Mutations in a minibinder against a ferredoxin subunit

The starting design is a helical minibinder of 81 residues that rests its first and third helices against the target, the ferredoxin subunit of a non-heme iron oxygenase from Gammaproteobacteria. All structures and binding effects described here are computed, not measured.

Target sequence: MTSKTPGKKPAEPLGEFTRFCPLADVPAGTRKALKMGDSWVLVINANDRLFAVAGLCSHQAKPLLNGRVRNCRITCPVHGARFDLATGEALDLPATKPIATYDLRVVDGWIEVCL

Starting design: GFYDHVLIAFAAVAAYAKTRDQKYFDIAAEKMQKMVELMKAEKDQEDKNNYKFNIRFYIELLAEYDPENKKLLAVRDAFLQ

On binder helix 1, Tyr3 lies against target Arg68 and Pro77, Val6 against Asn66, Leu7 against Pro77 and Val78, and Phe10 against Pro63. The binder's loop residue Asp44 and helix 3 residues Glu46 and Asp47 form salt bridges with target Arg70, and Asp47 also pairs with Arg68. Further along, binder Asn50 hydrogen-bonds to target Arg31 and the Val69 backbone. Binder Phe53 and Phe57 cover the target patch around Ala33 and Leu65, while binder Asn54 and Tyr58 hydrogen-bond to target Asn66. All mutations are in the binder.

Candidate 1. p.His5Asn/p.Glu46Asp is computed to be unfavorable relative to the starting design. Position 5 has no lasting target contact either way. Glu46 lies along target Arg70 and pairs with its charge, whereas Asp46 only grazes it. Aspartate keeps the charge but is one methylene shorter, so lost reach is the likely cost.

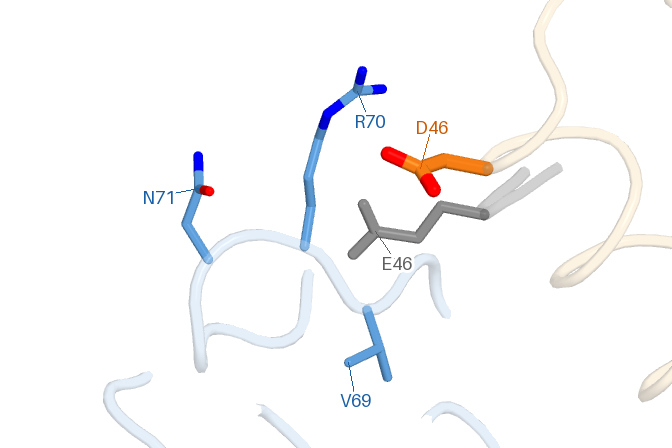
p.Glu46Asp near target Val69, Arg70 and Asn71, with the old side chain gray, the new one orange and target residues blue. Each close-up shows one of several predicted models, with close polar atoms joined by dashes; the text goes by what most predictions agree on, which may be fewer bonds.

Candidate 2. p.Tyr3Arg/p.Phe10Tyr/p.Glu46Leu is computed to be strongly unfavorable, and the binder cannot be placed reliably. Leucine cannot keep the salt bridge to target Arg70, and Arg3 brings positive charge to a position beside target Arg68. Both plausibly suit this basic surface poorly.

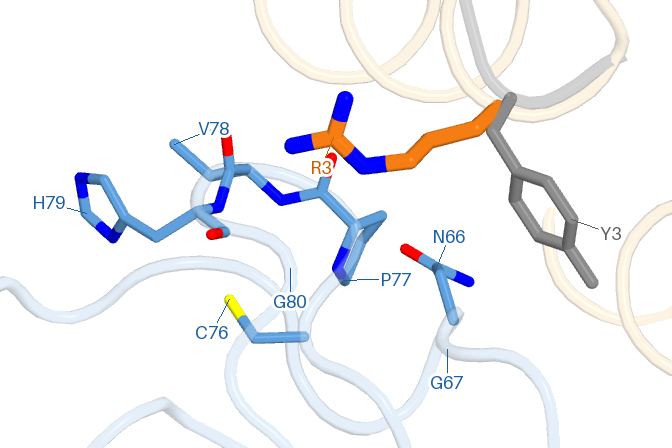
p.Tyr3Arg overlaid on the earlier design's pose, near target Asn66, Gly67, Pro77 and Val78.

Candidate 3. For p.Val6Ala/p.Ala9Val/p.Lys18Glu, the computed effect is unfavorable. Of the original residues, only Val6 consistently touches the target, at Asn66. Alanine would offer less surface there, but the new binding geometry is uncertain and the other mutations may contribute.

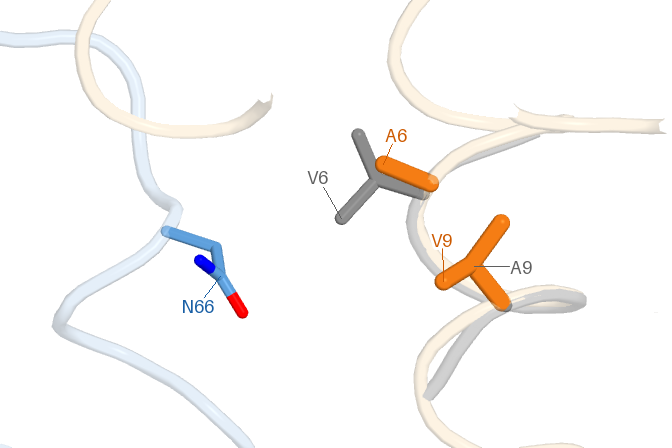
p.Val6Ala/p.Ala9Val overlaid on the earlier design's pose, with target Asn66.

Candidate 4. The pair p.Phe10Ile/p.Phe53Leu is computed to be strongly unfavorable, with no dependable model of the complex. In the starting design, Phe10 meets target Pro63, and Phe53 spreads across target Arg31, Lys32, Ala33 and Leu65. Smaller, branched side chains may fail to cover what the flat rings do.

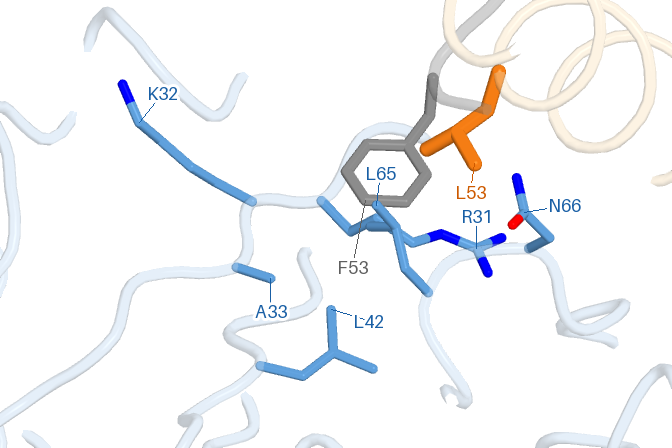
p.Phe53Leu among target Arg31, Lys32, Ala33 and Leu65.

Candidate 5. With p.Leu7Ser/p.Asp47Phe/p.Phe57Leu, the computed result is strongly unfavorable. The new contacts are unresolved. The mutations remove the charge that pairs with target Arg68 and Arg70 and shrink the nonpolar side chains facing target Val78 and Trp40, and any of these losses could matter.

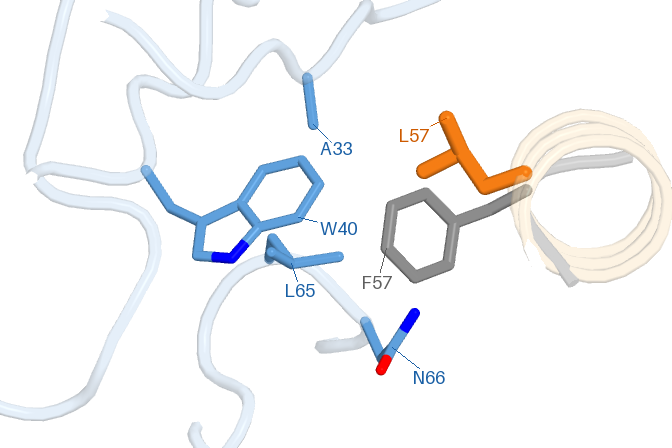
p.Phe57Leu overlaid on the earlier design's pose, beside target Ala33, Trp40 and Leu65.

Candidate 6. p.Asn50Ser/p.Phe53Met is computed to be highly unfavorable, and no trustworthy placement emerges. Serine may be too short for the hydrogen bonds that Asn50 makes to target Arg31 and Val69. Methionine stays hydrophobic but trades a rigid ring for a flexible chain.

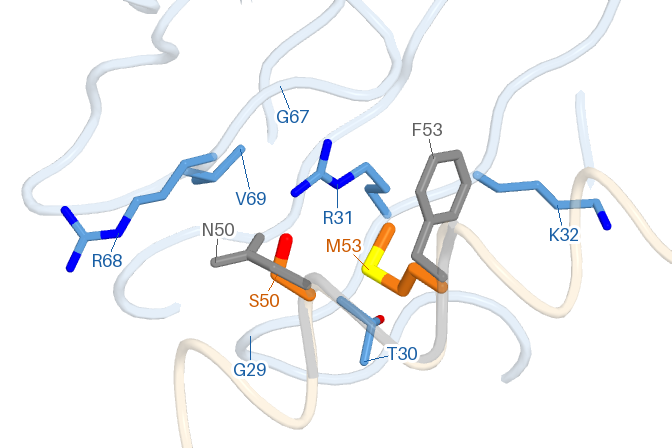
p.Asn50Ser/p.Phe53Met overlaid on the earlier design's pose, near target Arg31, Lys32, Arg68 and Val69.

Candidate 7. The combination p.Tyr3Thr/p.Phe57Trp/p.Tyr58His is computed to be unfavorable, leaving the binder's position in doubt. Thr3 lacks the ring that meets target Arg68 and Pro77, Trp57 may crowd target Trp40 and Leu65, and His58 may fall short of target Asn66. These effects cannot be separated.

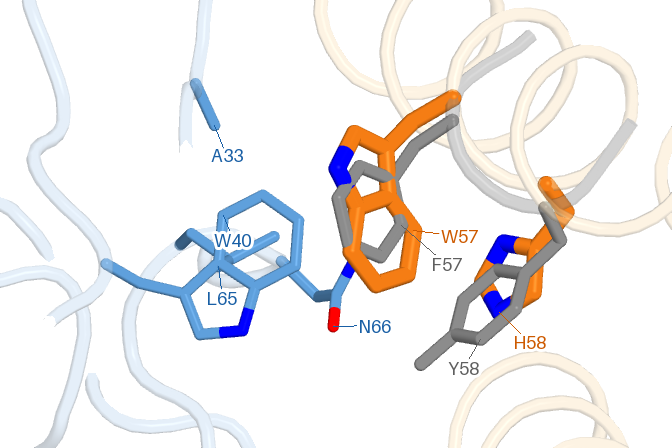
p.Phe57Trp/p.Tyr58His with target Ala33, Trp40, Leu65 and Asn66.

Candidate 8. p.Leu7Val/p.Asn50Asp/p.Arg56Gln is computed to be favorable and replaces the start as the best design so far. Asp50 turns the hydrogen bond with target Arg31 into a salt bridge and keeps the bond to the Val69 backbone, though it no longer leans on Arg68. Val7 still touches target Pro77 and Val78, and position 56 has no regular contact. The new charge pair is a plausible source of the gain, but it is not tested alone.

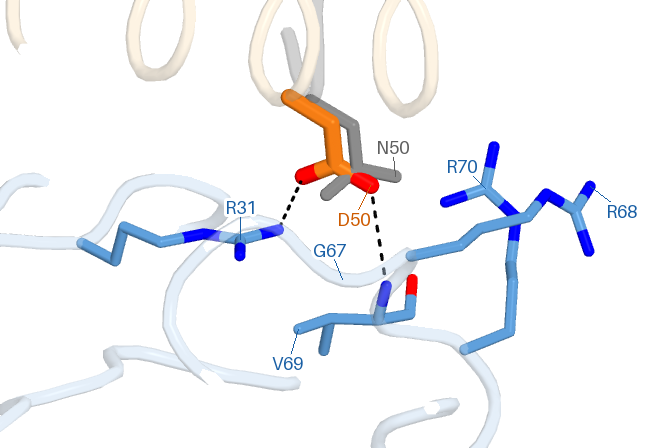
p.Asn50Asp among target Arg31, Arg68, Val69 and Arg70.

Candidate 9. Compared with candidate 8, p.Glu46Gln/p.Phe53Ile/p.Phe57Asn is computed to be strongly unfavorable. No reliable complex is predicted. Glutamine keeps glutamate's length without its charge for target Arg70, and both rings over target Leu65 disappear, probably weakening charge pairing and nonpolar packing together.

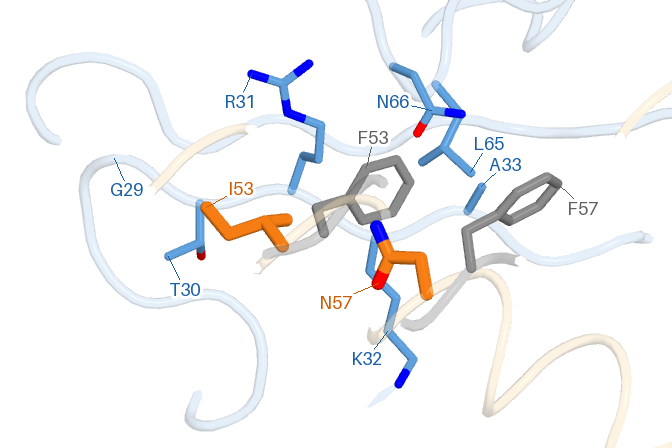
p.Phe53Ile/p.Phe57Asn near target Arg31, Lys32, Ala33 and Leu65.

Candidate 10. The computed effect of p.Val6Gln/p.Phe10His/p.Phe53Leu is highly unfavorable, and the binding arrangement is unclear. More polar residues replace those against target Asn66 and Pro63. Leu53 recurs from candidate 4, which hints that the ring matters, although both candidates also alter Phe10.

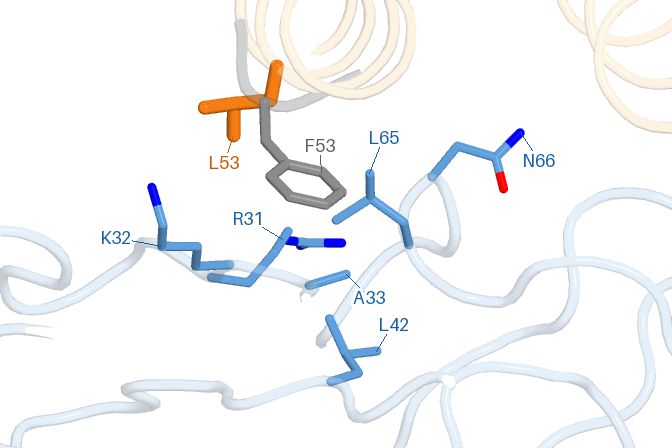
p.Phe53Leu beside target Arg31, Ala33, Leu42 and Leu65.

Candidate 11. p.Val6Leu/p.Glu46Asp/p.Ala74Glu is computed to be strongly unfavorable. Leu6 keeps the contact with target Asn66, and position 74, on helix 4, makes none that persists. Asp46 touches target Arg70 but loses the salt bridge, as in candidate 1, again suggesting that length matters. Binder Tyr3 also loses contact with target Pro77, which may add to the penalty.

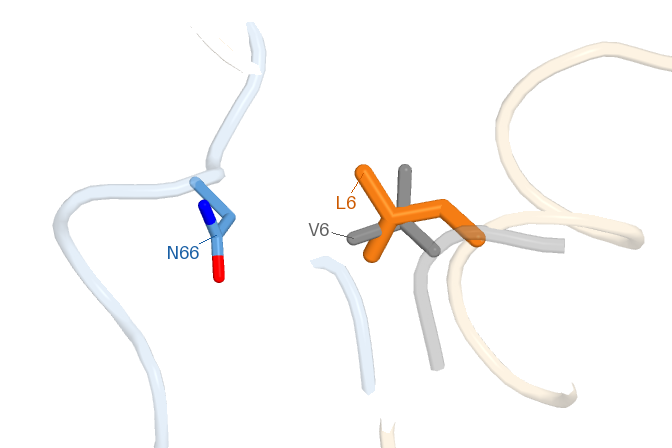
p.Val6Leu next to target Asn66.

Candidate 12. For p.Glu46Tyr/p.Asp47Tyr, the outcome is computed to be strongly unfavorable, without a credible bound structure. Bulky neutral rings replace the acids that pair with target Arg70 and, in Asp47's case, Arg68. Lost charge complementarity is a likely explanation.

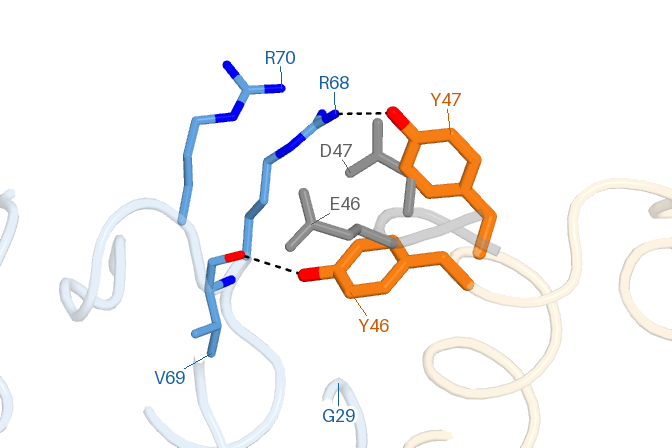
p.Glu46Tyr/p.Asp47Tyr with target Gly29, Arg68, Val69 and Arg70.

Candidate 13. p.Phe2Tyr/p.Ala14Glu is computed to be favorable, and both mutations join those of candidate 8 in the best design so far. They make helix 1 more polar, but neither position holds a target contact before or after. The contacts do not explain the gain.

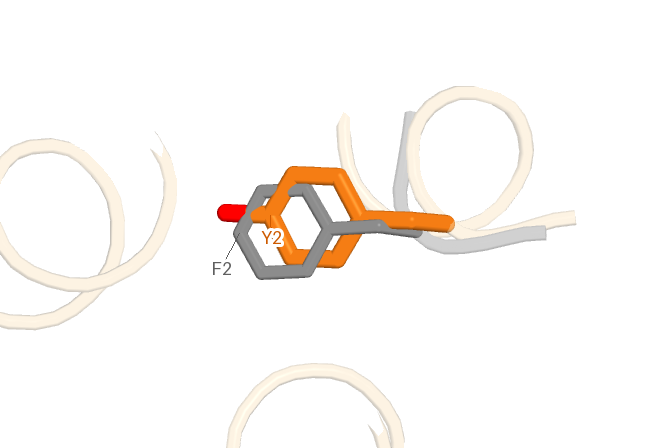
p.Phe2Tyr, with no target residue near enough to draw.

Candidate 14. Relative to candidate 13, p.Tyr3Asn/p.Phe10Tyr is computed to be strongly unfavorable. Tyr3 rests on target Gly67 and Arg68 in that design, whereas Asn3 finds no stable partner. Tyr10 still meets target Pro63. This points to the lost ring at position 3, though the added hydroxyl at position 10, also present in candidate 2, could carry its own cost.

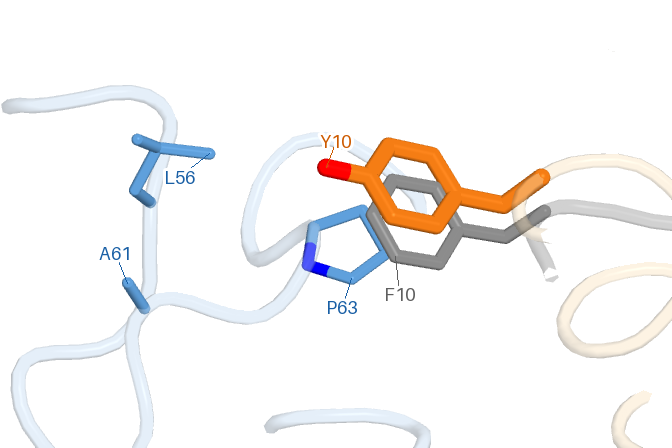
p.Phe10Tyr near target Leu56, Ala61 and Pro63.

Candidate 15. With p.Asp50Tyr/p.Tyr58Thr, the computed change is highly unfavorable. In the best design so far, Asp50 forms salt bridges with target Arg31 and Arg70 and bonds to the Val69 backbone, while Tyr50 merely lies against Gly67 and Arg68. Thr58 loses the hydrogen bond and packing with target Asn66. Binder Val7 also parts from target Val78, and binder Phe53 from target Lys32, suggesting a wider disturbance.

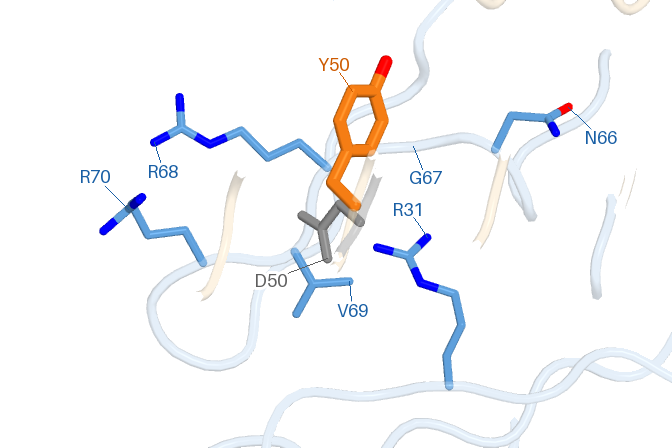
p.Asp50Tyr among target Arg31, Gly67, Arg68, Val69 and Arg70.

Candidate 16. The pair p.Val13Thr/p.Tyr51His is computed to be favorable and is carried forward into the best design so far. Position 13 on helix 1 and position 51 on helix 3 lack persistent target contacts in both versions, so the interface offers no direct explanation.

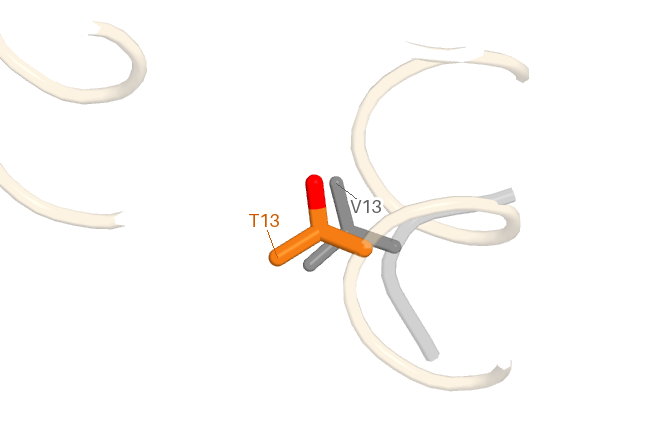
p.Val13Thr, with no target residue within drawing range.

Candidate 17. Against candidate 16, p.Phe53Trp/p.Asn54Tyr is computed to be strongly unfavorable, and the binder has no well-defined placement. Tryptophan may be too large for the site between target Arg31 and Leu65. Tyrosine is unlikely to reproduce the hydrogen bonds from Asn54 to the backbone and side chain of target Asn66.

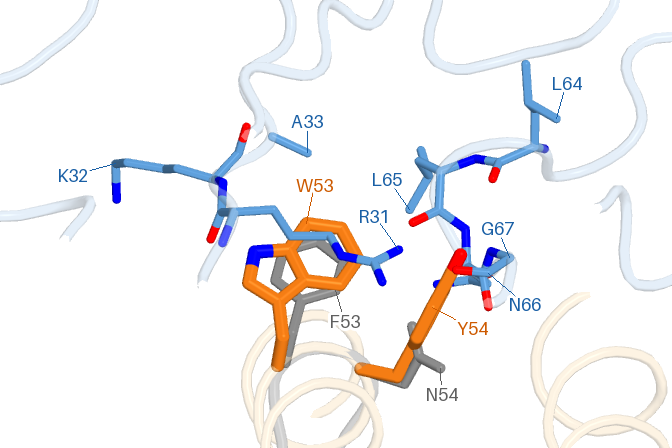
p.Phe53Trp/p.Asn54Tyr overlaid on the earlier design's pose, near target Arg31, Ala33, Leu65 and Asn66.

The best design overall is candidate 16, which carries p.Phe2Tyr/p.Leu7Val/p.Val13Thr/p.Ala14Glu/p.Asn50Asp/p.Tyr51His/p.Arg56Gln. It is computed to be far more favorable than the start, and its interface is predicted with confidence.

Final design: GYYDHVVIAFAATEAYAKTRDQKYFDIAAEKMQKMVELMKAEKDQEDKNDHKFNIQFYIELLAEYDPENKKLLAVRDAFLQ

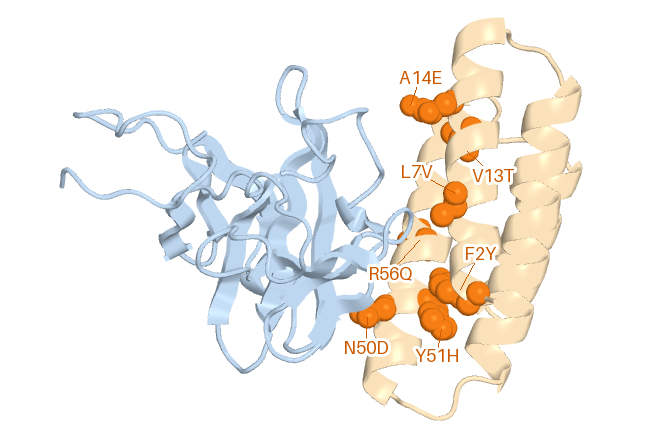
The whole final complex, with the target pale blue, the binder pale orange and side chains that differ from the start as orange spheres.

Against this target, the predictions favor a binder that presents acids to target Arg31, Arg68 and Arg70. Binder Asp44, Glu46, Asp47 and Asp50 fill that role, with the longer glutamate preferred at 46. They also favor keeping phenylalanine at binder positions 53 and 57 over the target's Ala33, Trp40 and Leu65 patch, and binder Asn54 and Tyr58 as hydrogen-bond partners for target Asn66. On helix 1, the favored pattern is Tyr3 against target Arg68 and Pro77, Phe10 against target Pro63, and compact nonpolar side chains at 6 and 7.

The predictions argue against neutralizing the acids, shortening Glu46, resizing the contacting rings or placing bulky residues at 50 and 54. More polar side chains are accepted at several positions outside the interface. Because every candidate combines mutations, each single-position preference remains an inference.